# Designing a nanobody against an HTH hxlR-type domain-containing protein

The target is an HTH hxlR-type domain-containing protein from Pseudomonadota.

Target sequence: MPVSPIAPLSQMMAEYSDPSQCPVRNVLDQLGDKWSVLIISALAHRPYRFGELKREISDISQRMLTQTLRDLQADGLIERTVFPTTPPSVEYKLSPMGHSFLVPLSAMVDWAFEHFPAIREARQEFAKAA

Starting nanobody, numbered sequentially along the chain: QVQLVESGGGLVQAGGSLRLSCAVSGRTSGIGAVGWFRQAPGKEREFVAGINLKDGITYVADSAKGRFTISRDNAKNSVYLQMDSLKPEDTALYYCAAIRLGLGADHWEAEIFRYWGQGTQVTVSS

Predicted complex (target, then binder):
Amino acid sequence: MPVSPIAPLSQMMAEYSDPSQCPVRNVLDQLGDKWSVLIISALAHRPYRFGELKREISDISQRMLTQTLRDLQADGLIERTVFPTTPPSVEYKLSPMGHSFLVPLSAMVDWAFEHFPAIREARQEFAKAA
Amino acid sequence: QVQLVESGGGLVQAGGSLRLSCAVSGRTSGIGAVGWFRQAPGKEREFVAGINLKDGITYVADSAKGRFTISRDNAKNSVYLQMDSLKPEDTALYYCAAIRLGLGADHWEAEIFRYWGQGTQVTVSS
């Protein structure tokens, strides 16, 4: 019988004796990356072309943007559409699964805005002791 | 913490107008979108109108197009819903909601919004 309606993360991780099969590890490998988060945040606004994403996330390299978009598409979080224009145009947008991620993403963004002042203070305090 | 306080609701005759206000206070840095939602008795909460604060673009639900206008006053940290040509079917509890993401046309769904006001009642008599 289940003994708790709330399963802690450690209990869930014990159920996946092969770490490569752990859903949390797999999702965090993709979505714990700042580039994935920034790309998904931009796509919440509208579909983007590659160059538009590159300009919006000015510190990402072209190689990193290419790889991150490929990985997000492979996970089914974004969709790539080729339009038959001259020359062909390519747009990226959130898939339905990618859209559903906006719920936890908005919570994480909100947490960051709420706590970054305290994090900055803690960093300053740690640097004094160093 | 972001706080939203709605005002301007009330009883109005069909064909009349109301202007709802949403005062946004607290840690407002990074708020990217503000929207109005409504819930009539026995119905689910539905999108009415929204504004993307990054680009100022507004979005209005089909049921309200041509009658409702959303606007903002950055100096007062406020968002307004001007409701004209009101109908009895507009009777509902109206909520202001906010999120720290910019939203486009396709993502105005209540479940992604993090901050909600307590609502202001709008009643349109026939």

All structures and binding effects described here are computed predictions, not measurements.

1. Q: The binder's Y115, in CDR3, hydrogen-bonds to and rests against target D110. What does Y115M do?
A: It is predicted to be neutral, and the starting design remains the parent, the design each round builds on. Methionine only grazes D110, which suggests the tyrosine's hydrogen bond is dispensable.

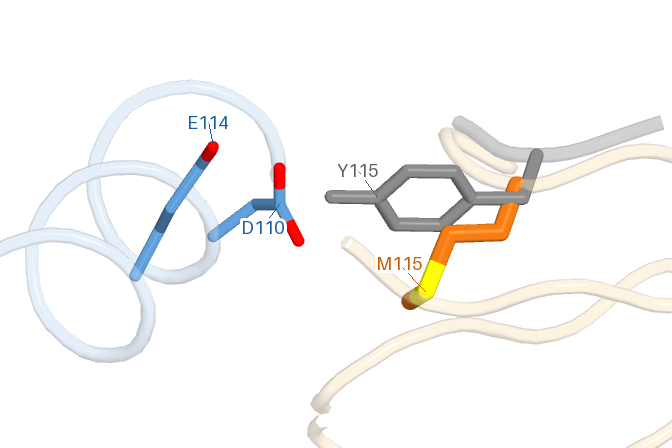
Y115M beside target D110 and E114, with the old side chain gray, the new one orange and target residues blue. In every panel, a dashed line is a polar contact in that particular model; the discussion ignores those that don't recur across predictions.

2. Q: L103 in CDR3 only brushes target A44 and H45. How does L103Q fare?
A: The variant is a poorer predicted binder and is dropped. It cannot be placed reliably on the target, and the leucine's light contacts do little to explain the loss.

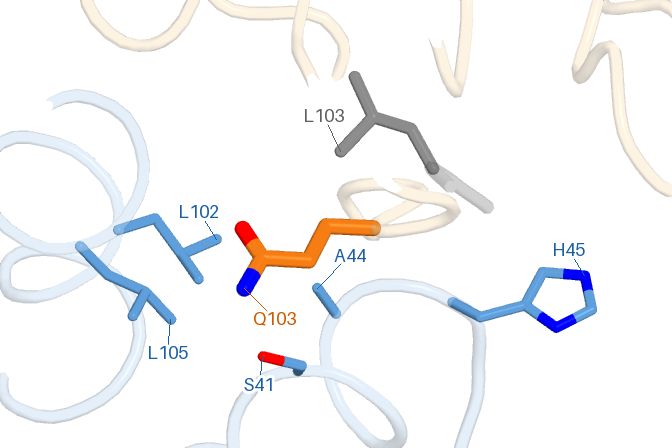
L103Q laid onto the parent's pose, near target S41, A44, H45, L102 and L105.

3. Q: In CDR3, L101 leans on target S106, while I112 contacts target L102 and V103 and makes a backbone hydrogen bond to S106. What about L101F with I112T?
A: The pair is computed to be unfavorable, so the parent stays. No dependable pose emerges. Added bulk at 101 or lost hydrophobic surface at 112 could be responsible.

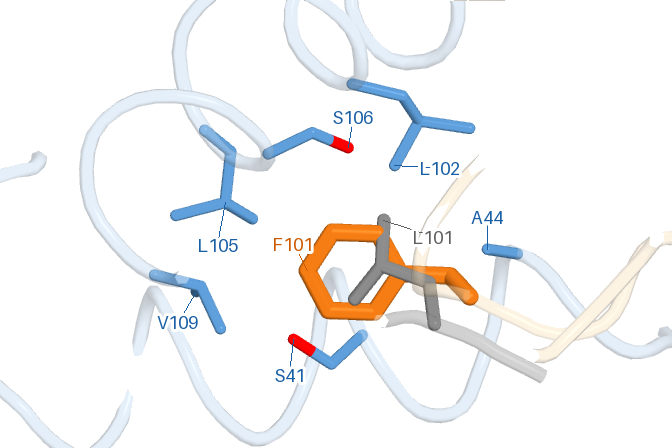
L101F among target S41, A44, L102, L105, S106 and V109.

4. Q: What does I112S do alone, at that contact with target L102 and V103?
A: The predicted effect is negative, and isoleucine stays. The pose is again uncertain, but both rounds are consistent with this hydrophobic patch preferring a sizeable nonpolar partner.

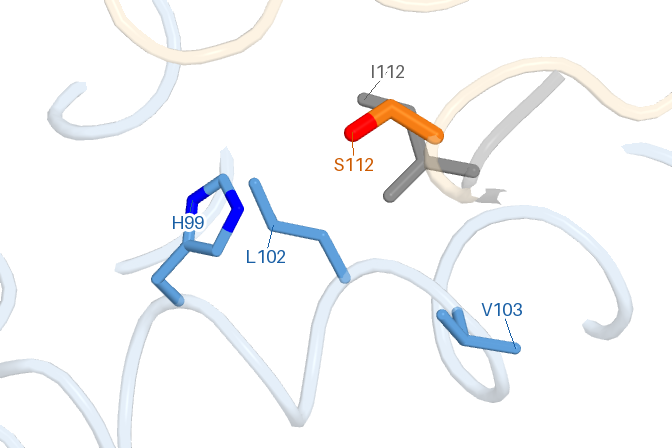
I112S laid onto the parent's pose, near target H99, L102 and V103.

5. Q: G30 in CDR1 grazes target F113. R100 in CDR3 contacts target V109 and F113 and forms salt bridges with D110 and E114. What follows from G30P plus R100Y?
A: Together they are predicted to be neutral and are not kept. P30 has no steady contact. Y100 lies against target D110, F113 and E114, with a hydrogen bond to E114 and a backbone one to D110. Binder T28 gains a hydrogen bond to the target's F113 backbone, while binder Q1 and R27 lose their links to E114. Gains and losses may cancel.

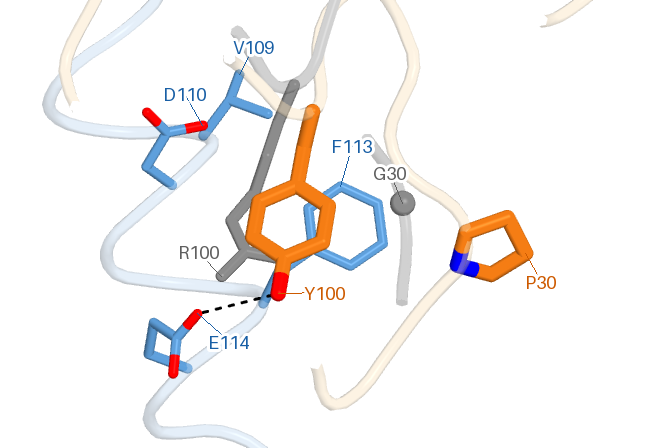
R100Y and G30P with target V109, D110, F113 and E114.

6. Q: H107 in CDR3 sits against target A44, H99 and L102 and hydrogen-bonds to H99. How does H107Y compare?
A: It is a better predicted binder and becomes the parent. Tyrosine gives up the hydrogen bond but keeps all three neighbors and reaches target L94, while binder N52 gains contact with target H45. The larger ring probably fills this mostly nonpolar site more fully.

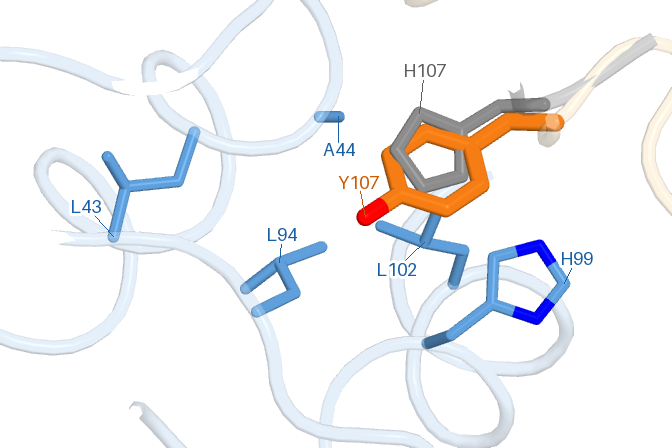
H107Y with target L43, A44, L94, H99 and L102.

7. Q: S29 in CDR1 brushes target F113, and G102 in CDR3 hydrogen-bonds to target H45, backbone to backbone. What do S29P and G102A do together?
A: Predicted binding is about unchanged, and the parent stays. P29 still brushes F113. A102 keeps the bond and adds packing against H45, but binder N52 loses its own contact there, perhaps an even trade.

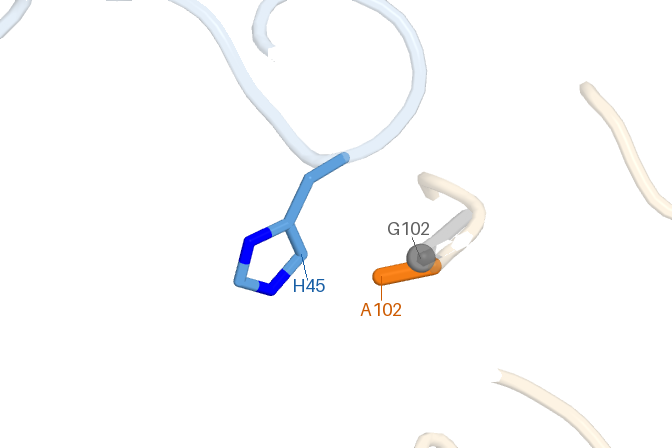
G102A beside target H45.

8. Q: The parent's R100 pairs with target D110 and E114 and rests on F113. What happens with R100M?
A: The substitution is predicted to be strongly deleterious and is discarded. No reliable pose is found. Arginine and tyrosine both offer hydrogen-bond donors to this acidic patch, and methionine's lack of one may explain the difference.

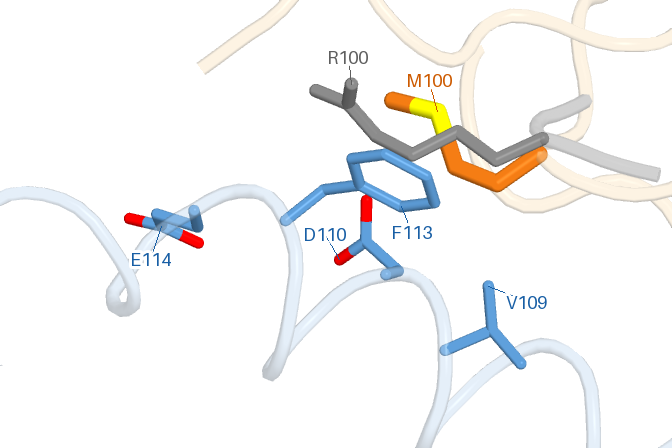
R100M with target V109, D110, F113 and E114.

9. Q: Neither G32 in CDR1 nor A110 in CDR3 steadily touches the target. What is the effect of G32A with A110P?
A: The pair is computed to be favorable, and both are carried forward. Neither new residue makes steady contact, so the interface offers no explanation. Either substitution might help by limiting loop flexibility.

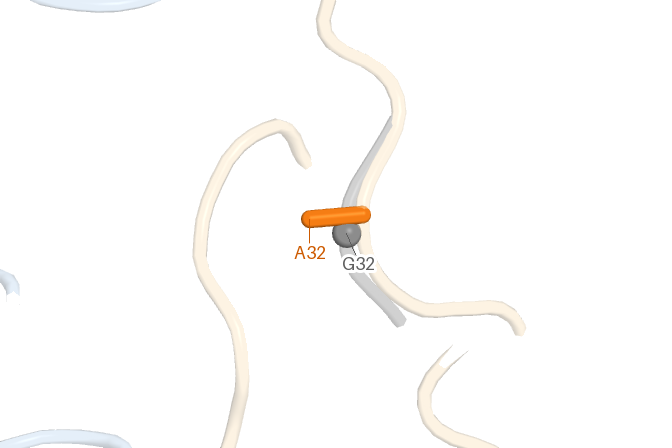
G32A, with no target residue close enough to be drawn.

10. Q: In CDR3, G102 bonds to the backbone of target H45, and A105 has no steady partner. How does G102A do alongside A105P?
A: The predicted effect is positive, and both join the parent. A102 keeps the bond and nestles against H45, while P105 makes no steady contact. G102A was also part of a neutral pair in round 7, so the proline or the changed parent may matter, but neither substitution is tested alone.

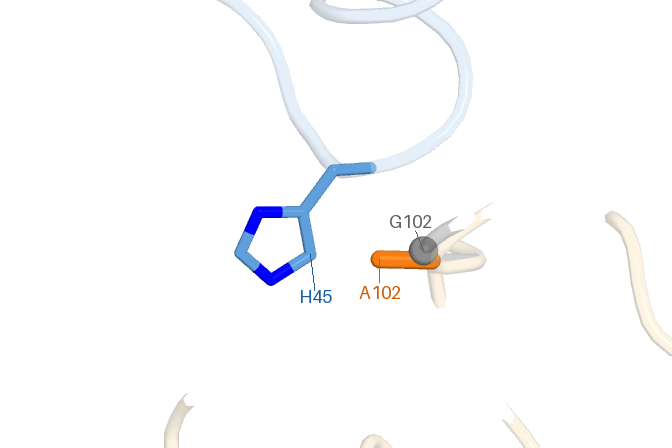
G102A next to target H45.

11. Q: D55 in CDR2 hydrogen-bonds to target H45. What does D55Q change?
A: It gives a poorer predicted binder, so aspartate stays. Glutamine loses the bond and hardly meets H45. The shorter, charged side chain seems better suited to this histidine.

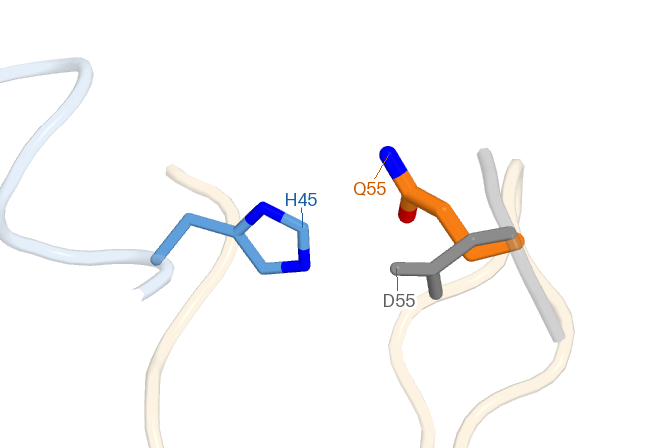
D55Q beside target H45.

12. Q: G104 in CDR3 hydrogen-bonds to target A44 and H45, backbone to backbone. What about G104L?
A: It is computed to be highly unfavorable and is dropped. Leucine contacts target H45, R46 and P47, and binder R100 picks up target V109, but only the A44 backbone bond survives. A bulky side chain probably disrupts the close backbone pairing, at a cost the extra contacts cannot repay.

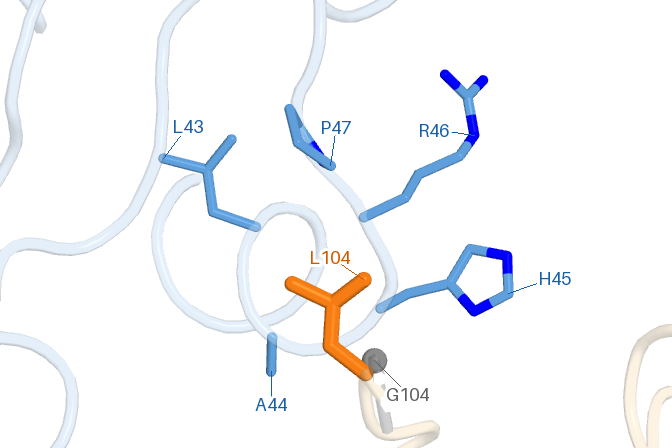
G104L with target L43, A44, H45, R46 and P47.

13. Q: E109 in CDR3 hydrogen-bonds to target H99. How does E109A fare?
A: It is predicted to be deleterious, and glutamate is retained. Alanine makes no steady contact, so the missing bond is the likely cause.

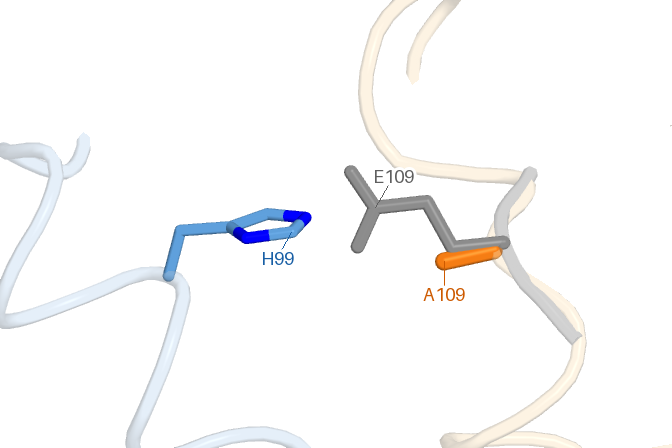
E109A beside target H99.

14. Q: The binder's Y107 lies against target A44, L94, H99 and L102. What does Y107L do?
A: The predicted effect is negative, leaving the parent unchanged. Leucine, like the original histidine, touches the other three but misses L94. Reach appears to matter here, beyond hydrophobicity alone.

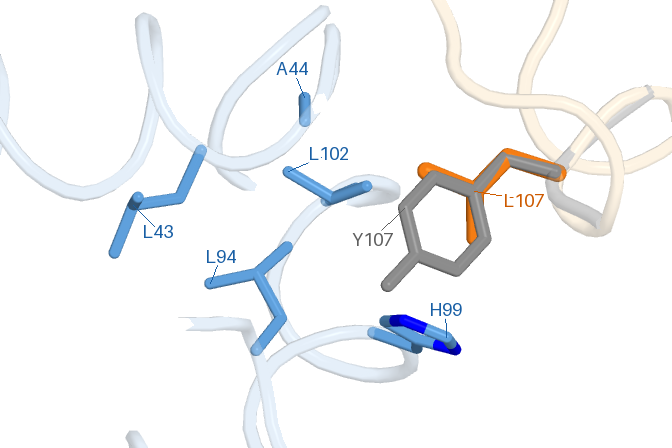
Y107L with target L43, A44, L94, H99 and L102.

15. Q: S29 in CDR1 skims target F113, and R114 in CDR3 lies along target S106 and A107. What comes of S29V with R114Y?
A: The variant is a much poorer predicted binder and is set aside. Its pose is uncertain. A rigid ring may fit badly where the flexible arginine lies, though the valine could also contribute.

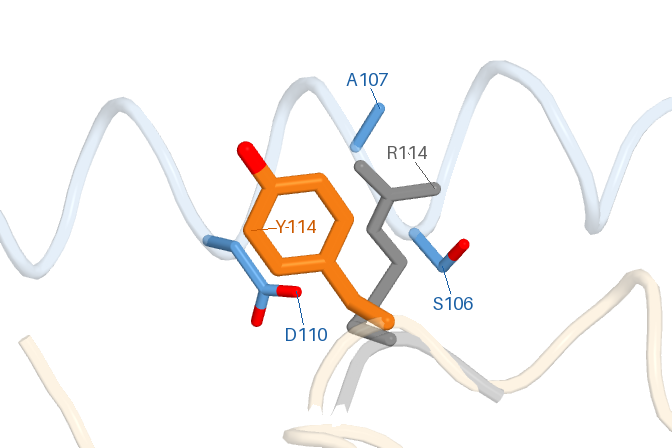
R114Y with target S106, A107 and D110.

16. Q: I99 in CDR3 rests against target S106. How does I99V compare?
A: It is predicted to be beneficial and enters the parent. Valine only just reaches S106, so added contact does not explain the gain. The smaller side chain may let the loop settle more comfortably.

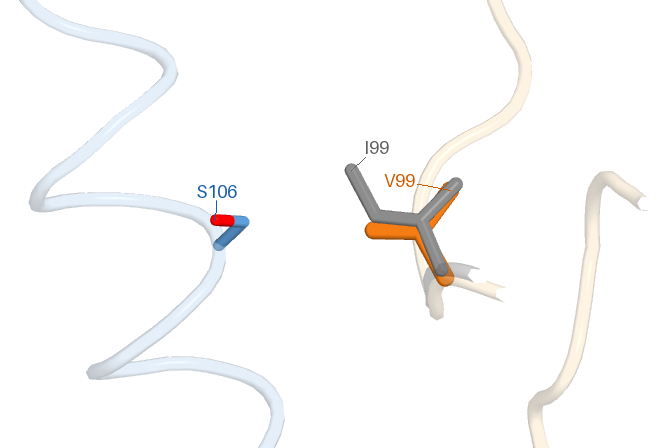
I99V beside target S106.

17. Q: E111 in CDR3 contacts target V103. What happens with E111W?
A: It is computed to be unfavorable, and glutamate stays. Tryptophan touches V103 and finds no new partner, so it may simply leave a large nonpolar surface exposed.

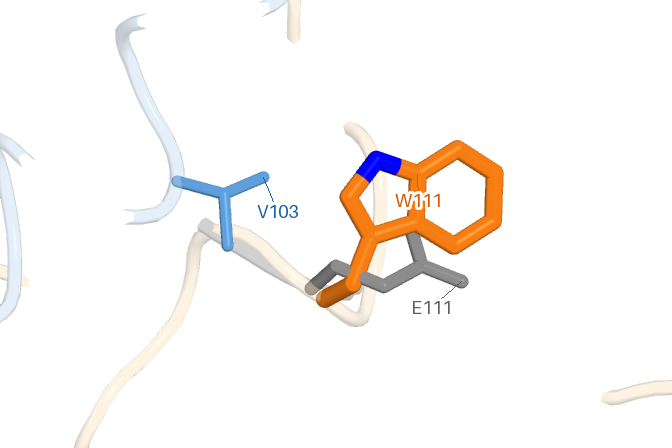
E111W beside target V103.

The best design is the parent from round 16, carrying G32A, I99V, G102A, A105P, H107Y and A110P. It is a far better predicted binder than the starting nanobody, and its interface is modelled with confidence.

Final sequence: QVQLVESGGGLVQAGGSLRLSCAVSGRTSGIAAVGWFRQAPGKEREFVAGINLKDGITYVADSAKGRFTISRDNAKNSVYLQMDSLKPEDTALYYCAAVRLALGPDYWEPEIFRYWGQGTQVTVSS

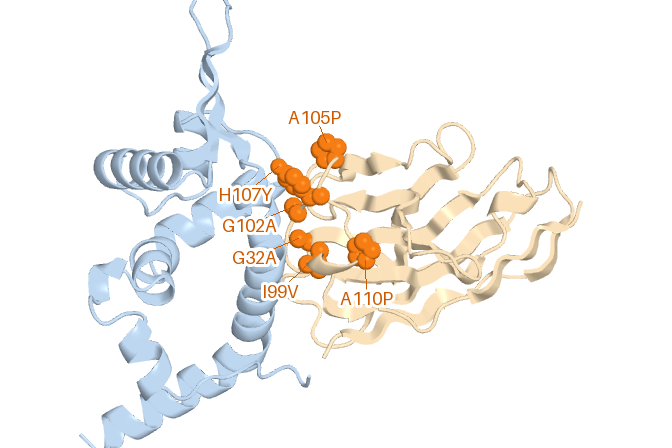
The final complex, with the target pale blue, the binder pale orange and side chains that differ from the start as orange spheres.

The predictions favor an interface carried mainly by CDR3. For the target's nonpolar surface, they favor a long aromatic side chain at binder position 107, reaching target L94, and a hydrophobic one at 112, against target L102. For the target's acidic D110 and E114, they favor a hydrogen-bond donor such as arginine at binder position 100. The target's H45 and H99 are best met by the binder's acidic D55 and E109.

Within the binder's loops, the predictions favor glycine at 104 for backbone pairing, valine at 99, and the possibly stiffening pairs G32A with A110P and G102A with A105P. They argue most strongly against bulk at 104, methionine at 100 and S29V combined with R114Y, and also against glutamine at 103, a small polar residue at 112 and tryptophan at 111.